# Fitting a nanobody to a helical face of an Acinetobacter isomerase

The surface this nanobody covers is built from helices, where acidic and polar side chains lie among leucines, an alanine and a lysine. It belongs to 5-carboxymethyl-2-hydroxymuconate isomerase from Acinetobacter.

Target sequence: MPNLTLEYTGNLDIDTQELLLELHQVLFDSKLFEYKHDIKSRAIQFDEFLIGDGHEKNAFIHLKVCVLTGRTTAQLQKLNEALLQTIKDNQAFIHADMLKEIHLSVEVIEMNREIYRKFAFSKS

Starting nanobody: QLQLVESGGGLVQAGGSMRLSCAASRNDNIIKAGWHRQAPGKQRELVAKILGDLIIYRDSVKGRFTISRDNTKNTVYLQMNSLKVEDTAVYYCAAYDFADVKFYWGQGTQVTVSS

A model of the two together, with the target as the first chain:
Amino acid sequence: MPNLTLEYTGNLDIDTQELLLELHQVLFDSKLFEYKHDIKSRAIQFDEFLIGDGHEKNAFIHLKVCVLTGRTTAQLQKLNEALLQTIKDNQAFIHADMLKEIHLSVEVIEMNREIYRKFAFSKS
Amino acid sequence: QLQLVESGGGLVQAGGSMRLSCAASRNDNIIKAGWHRQAPGKQRELVAKILGDLIIYRDSVKGRFTISRDNTKNTVYLQMNSLKVEDTAVYYCAAYDFADVKFYWGQGTQVTVSS
């Protein structure tokens, strides 16, 4: 753990792999997570969406970060600010001048440490 | 507080090379560092950044510019080769401090590429 879900509207031209790599690096450099290989993410493109006035050039990027309990609110706030800044600074937005409103958000979801289970297979 | 001081700018002919340096007053809690530039009448734009082992370049400088870091000197470098007139700008060093939750910026160094 952690698990990331990057949700975005299909009218964005995003290099999702590059953005996910940046987000993983921020999570690791935060010192809140011991092992880089525990970080897992997925990106989901939405082709059906409605934002505000419904203009077709409105867009969103929303990041969900699932973490186990045990961190303080202050630690998670600093993490989310760094993640949000990374989304803002992503090079794909240099070409977003054709968009009307771009909404960026990050949320943290704390999962019950006593219930969560994982296992990994590796071939050496 | 974090202080960033750029150096190495100046005048260079097109096709030439130049290296910029950015000295930081410390390196603790710095998770992102890089270079932005601003040409007259244009918006400030990312040139290159380092996040741990990850390096990201603006497409127009890929293959010509190289960003690097020397943690023993708290210094970030931008090696600029095959310079074009379009690279003329004020270059700013920037660093993100995770603990302070903010970017810090240098004062900028002028790079002028003449034809």
């Amino acid at each position: 753990m952690p698990n990331l879900t990057l949700e975005y509207t299909g009218n964005l031209d995003i290099d999702t792999q590059e953005l996910l790599l940046e987000l993983h690096q921020v999570l690791f450099d935060s010192k809140l997570f011991e092992y880089k290989h525990d970080i897992k993410s997925r990106a989901i493109q939405f082709d059906e969406f409605l934002i505000g006035d419904g203009h077709e050039k409105n867009a969103f990027i929303h990041l969900k970060v699932c973490v186990l309990t045990g961190r303080t609110t202050a630690q998670l706030q600093k993490l989310n600010e760094a993640l949000l800044q990374t989304i803002k600074d992503n090079q794909a937005f240099i070409h977003a001048d054709m968009l009307k409103e771009i909404h960026l958000s990050v949320e943290v979801i704390e999962m019950n440490r006593e219930i969560y289970r994982k296992f990994a297979f590796s071939k050496s | 507080q974090l202080q960033l001081v750029e150096s190495g700018g100046g005048l260079v002919q097109a096709g030439g090379s130049m290296r910029l340096s950015c000295a930081a007053s410390r390196n603790d809690n710095i998770i992102k560092a890089g270079w932005h530039r601003q040409a007259p009448g244009k918006q400030r734009e990312l040139v290159a950044k380092i996040l741990g082992d990850l390096i990201i370049y603006r497409d127009s400088v890929k293959g010509r510019f190289t960003i690097s870091r020397d943690n023993t000197k708290n210094t970030v470098y931008l090696q600029m080769n095959s310079l074009k007139v379009e690279d003329t700008a004020v270059y700013y060093c920037a660093a993100y401090d995770f603990a302070d939750v903010k970017f810090y910026w240098g004062q900028g160094t002028q790079v002028t590429v003449s034809s």

Every structure and outcome here comes from a computer prediction, with no assay behind it. Numbering runs sequentially along each chain and follows no antibody scheme.

At the start, the binder's CDR2 loop lies against the target's Glu18, Leu21, Glu22 and Gln25. CDR3 covers Ser30 and the stretch from Lys78 to Asp89, while CDR1 reaches Asp29, Thr86 and Asp89. Each variant is compared with the parent sequence, the best design so far, and a mutation carries forward only if it improves predicted binding.

1. Does predicted binding survive I56S intact, when the binder's Ile56 in CDR2 rests against the target's Glu18 and Glu22? No, it weakens sharply. Serine finds no steady contact, and the nanobody adopts a different pose. With the whole binder shifting, the loss is hard to assign to local chemistry alone.

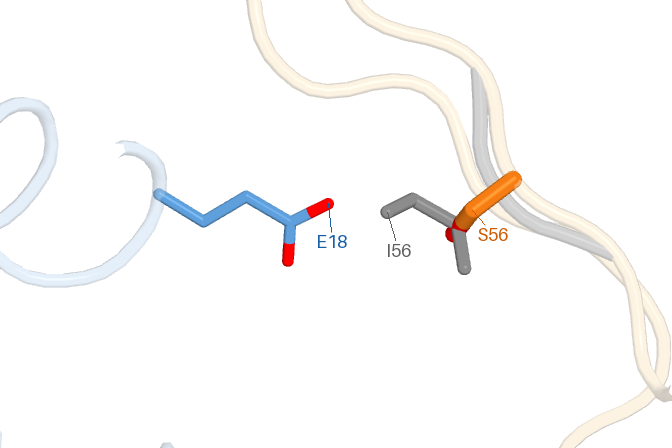
I56S near target Glu18, with the old binder laid onto the new pose, the old side chain gray, the new one orange and the target's residues blue. Each close-up shows one of several predicted models, with close polar atoms joined by dashes; a bond that most other predictions lack is treated as absent in the text.

2. I56R puts a positive charge in place of the isoleucine touching those two glutamates: keep or toss? Toss; modelled binding worsens. Arginine forms salt bridges with both Glu18 and Glu22, but these may not repay the cost of stripping water from the charges and pinning down a flexible side chain.

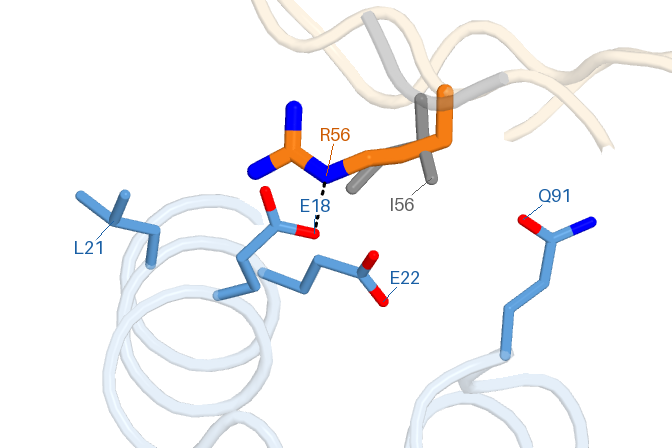
I56R with target Glu18, Leu21, Glu22 and Gln91.

3. The binder's Phe98, in CDR3, nestles among the target's Ser30, Lys78, Leu79 and Ala82. Is F98L favourable or unfavourable for binding? Strongly unfavourable, by prediction. The variant cannot be placed reliably on the target, which suggests that the broad ring fills this spot in a way leucine cannot.

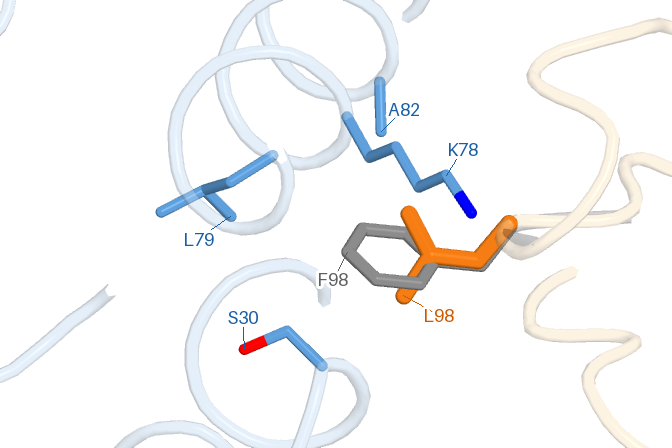
F98L with target Ser30, Lys78, Leu79 and Ala82.

4. Further along CDR3, Phe103 lies against the target's Gln85 and Asp89. Does the F103Y variant bind more tightly than the parent sequence? Yes, it is predicted to. Tyrosine keeps both contacts, and its hydroxyl adds a hydrogen bond to Asp89, the likely source of the gain. F103Y carries forward.

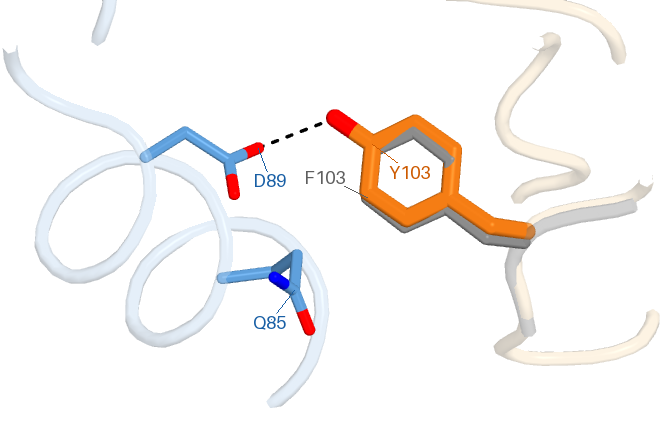
F103Y with target Gln85 and Asp89.

5. The binder's Tyr96, also in CDR3, leans on the target's Ala82 and Gln85. In what direction, if any, does Y96Q move predicted binding? Steeply downward. No dependable pose emerges. Glutamine can form hydrogen bonds, but it probably lacks the flat surface needed to cover this part of the helix.

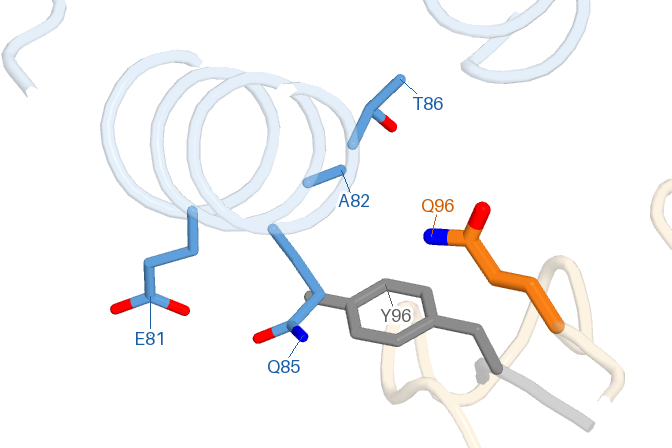
Y96Q with target Glu81, Ala82, Gln85 and Thr86.

6. Does I56Y, replacing the binder's isoleucine against target Glu18 and Glu22, give better affinity than the parent sequence? No, computed affinity is about equal. Tyrosine touches the target's Gln91 instead, and the binder's Leu51 picks up target Val26. The contacts gained may simply balance those lost.

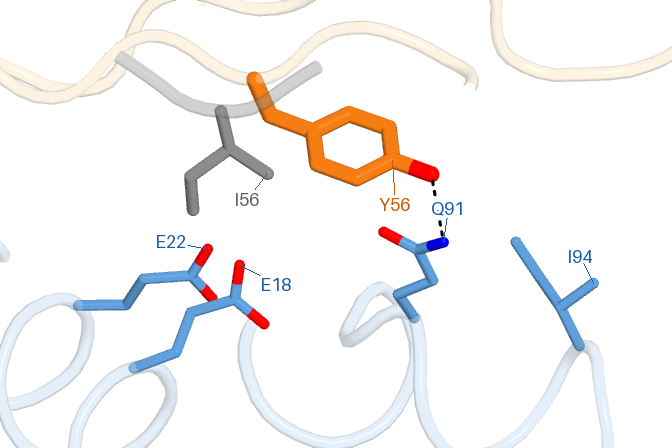
I56Y with target Glu18, Glu22, Gln91 and Ile94.

7. Leu51 in CDR2 sits against the target's Glu22 and Gln25. Does binding survive L51Q intact? Yes, it is predicted to hold steady. Glutamine touches the same two residues and hydrogen bonds to the backbone of Glu22. This polar spot seems to accept either side chain, and leucine stays.

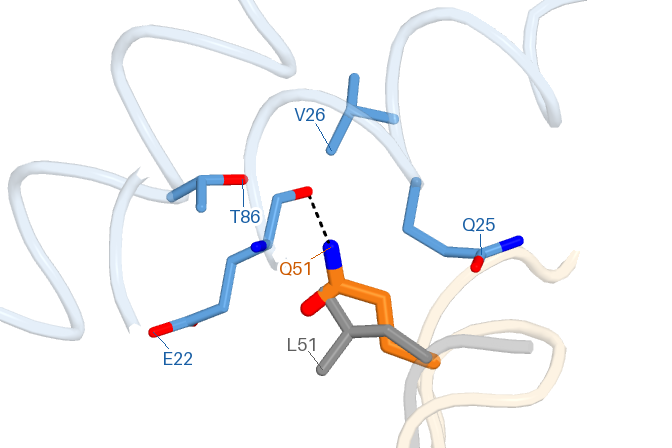
L51Q with target Glu22, Gln25, Val26 and Thr86.

8. I56S again removes the isoleucine resting on target Glu18 and Glu22, now in a parent sequence carrying F103Y: keep or toss? Keep; predicted binding improves. Serine hydrogen bonds to Glu18 and touches the target's Phe93. The binder's Lys49 and framework Leu46 also reach Phe93, and Leu46 meets target Ala92. This wider footprint probably supplies the gain. Only F103Y separates this variant from the first, so Tyr103 may steady a pose in which a small residue 56 is useful.

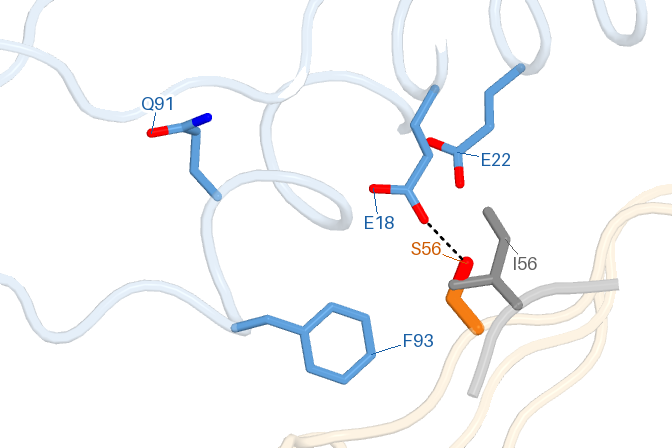
I56S with target Glu18, Glu22, Gln91 and Phe93.

9. In the updated parent sequence, Phe98 still contacts the target's Ser30, Lys78, Leu79 and Ala82. Is F98L favourable or unfavourable here? Unfavourable, with weaker modelled binding. Leucine retains only Ser30, though the binder's Ile31 gains target Val26. The smaller side chain apparently cannot span the two helices as the ring does.

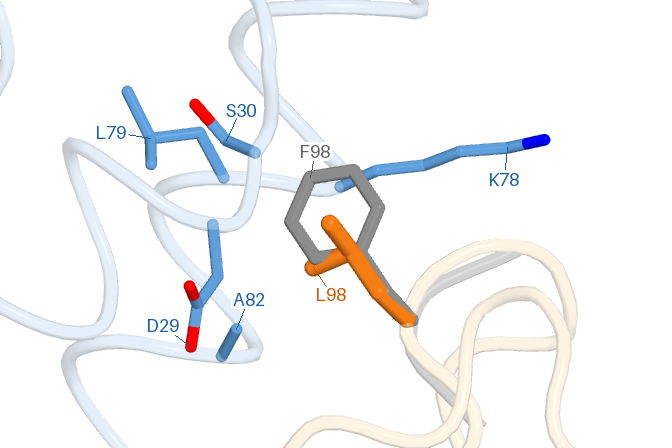
F98L with target Asp29, Ser30, Lys78, Leu79 and Ala82.

10. Lys49 in CDR2 forms a salt bridge with the target's Glu22 and touches its Phe93. Does the K49L variant bind more tightly than the parent sequence? Yes, tighter binding is predicted. Leucine settles against target Asp89 and Phe93, while the binder's Ser56 switches its hydrogen bond from Glu18 to Glu22. A nonpolar neighbour likely suits the aromatic ring, and Glu22 still has a partner. K49L carries forward.

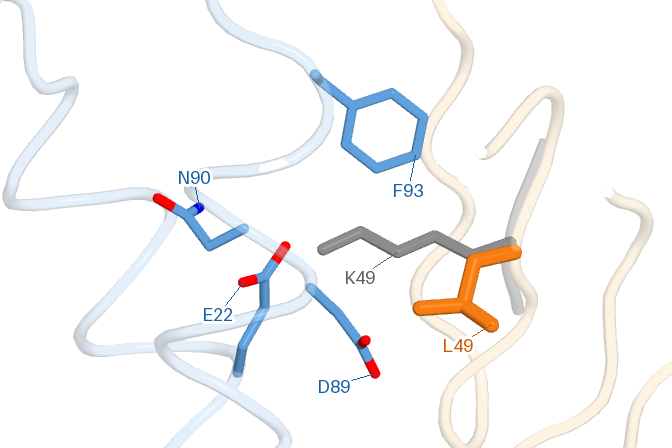
K49L with target Glu22, Asp89, Asn90 and Phe93.

11. Arg58 in CDR2 hydrogen bonds to the backbone of the target's Ala92 and lies against its Phe93. Which way, if any, does R58A move binding? Far downward, in the prediction. Alanine still touches Phe93 but loses the hydrogen bond. Either that bond or the missing bulk could matter, and this mutation removes both at once.

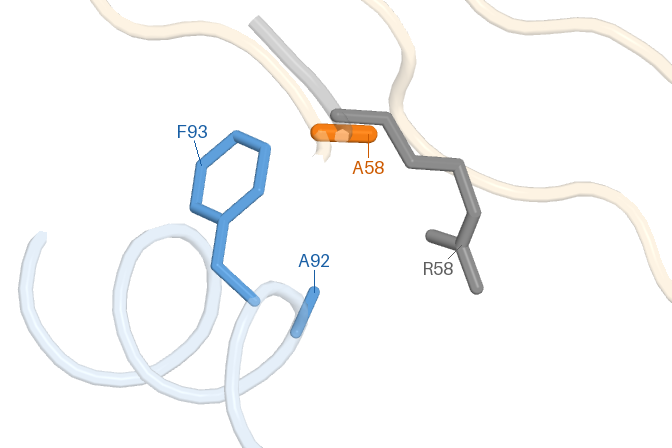
R58A with target Ala92 and Phe93.

12. Does Y96I, replacing the binder's ring over target Ala82 and Gln85, give better affinity than the parent sequence? No, expected affinity is much poorer. As with glutamine, the binder has no reliable placement. Polar and aliphatic replacements both fall short, pointing to a need for tyrosine's size and shape.

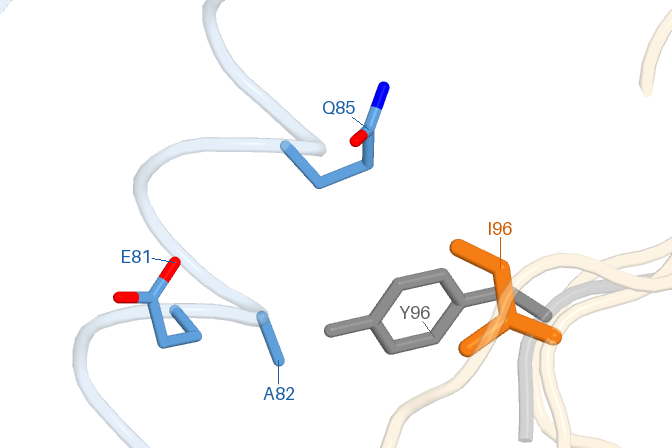
Y96I with target Glu81, Ala82 and Gln85, the variant laid onto the earlier design's pose.

13. Val101 in CDR3 tucks against the target's Lys78 and Glu81. Does predicted binding survive V101L intact? No, it weakens greatly. Leucine touches the same two residues, so the contacts do not explain the drop. Valine's compact, beta-branched shape may help hold the loop in position.

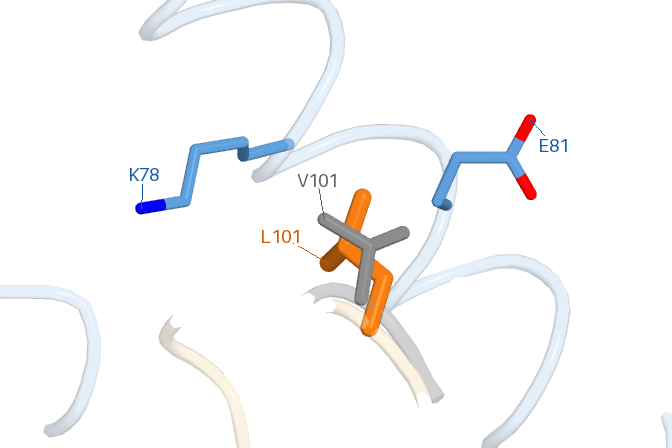
V101L with target Lys78 and Glu81.

14. S56N alters the binder's serine that hydrogen bonds to target Glu22 and touches Phe93: keep or toss? Either; computed binding is essentially unaffected, so serine stays. Asparagine makes both contacts and seems an adequate substitute. The binder's Arg58 loses its hold on target Ala92 and Phe93, at no apparent net cost.

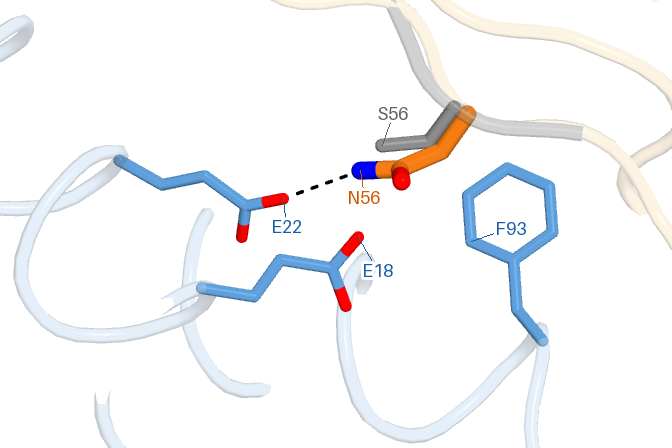
S56N with target Glu18, Glu22 and Phe93.

15. Ala99 in CDR3 hydrogen bonds through its backbone to the target's Lys78. Is A99Y favourable or unfavourable? Neither; it looks neutral in the prediction. Tyrosine keeps that bond and adds no contact, presumably because the main chain does the work here. Alanine stays.

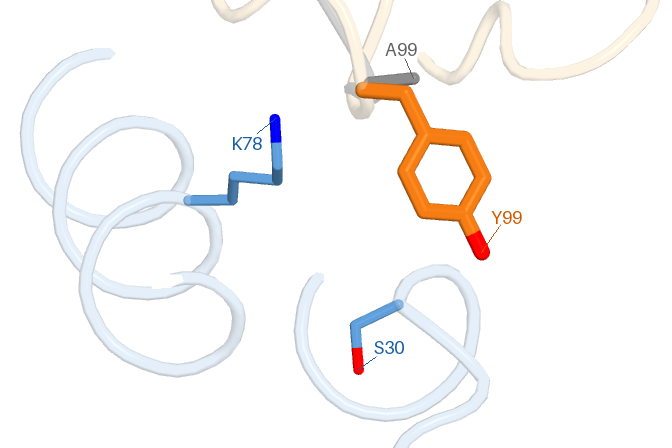
A99Y with target Ser30 and Lys78.

16. The parent sequence still has Arg58 bonded to the backbone of target Ala92 and resting on Phe93. Does the R58L variant bind more tightly? No, modelled binding is essentially unchanged, and arginine stays. Leucine makes no hydrogen bond and only grazes Phe93. The bond therefore looks dispensable, and alanine's problem may be its size, though the contacts do not show why.

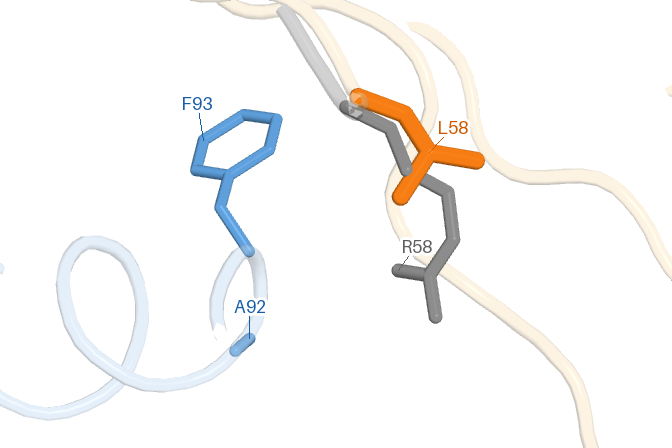
R58L with target Ala92 and Phe93.

The best design overall is K49L+I56S+F103Y, with a confidently modelled interface and far better predicted binding than the start.

Final sequence: QLQLVESGGGLVQAGGSMRLSCAASRNDNIIKAGWHRQAPGKQRELVALILGDLISYRDSVKGRFTISRDNTKNTVYLQMNSLKVEDTAVYYCAAYDFADVKYYWGQGTQVTVSS

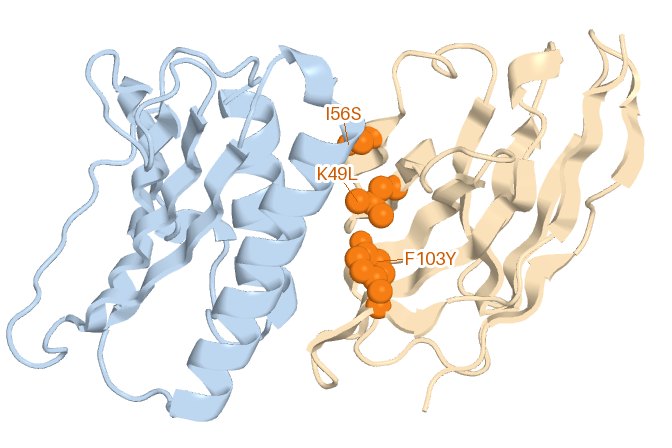
The whole final complex, with the target pale blue, the binder pale orange and the side chains that differ from the start as orange spheres.

On this target, the predictions favour a binder anchored by aromatic residues in CDR3. Tyr96 covers the target's Ala82 and Gln85, Phe98 reaches from its Ser30 across to Leu79 and Ala82, and Tyr103 offers a hydroxyl to its Asp89. Compact valine is preferred at binder position 101, while position 99 accepts alanine or tyrosine. The binder's Lys32 also pairs with target Asp89, although no variant tests it.

In CDR2, the predictions favour leucine at 49 and, with Tyr103 present, a small polar residue at 56, which together engage the target's Phe93 and Glu22. Binder position 51 takes leucine or glutamine, and 58 takes arginine or leucine. The changes to avoid are removing the rings at 96 or 98, enlarging 101 to leucine, trimming 58 to alanine, and placing arginine at 56 merely because the target nearby is acidic.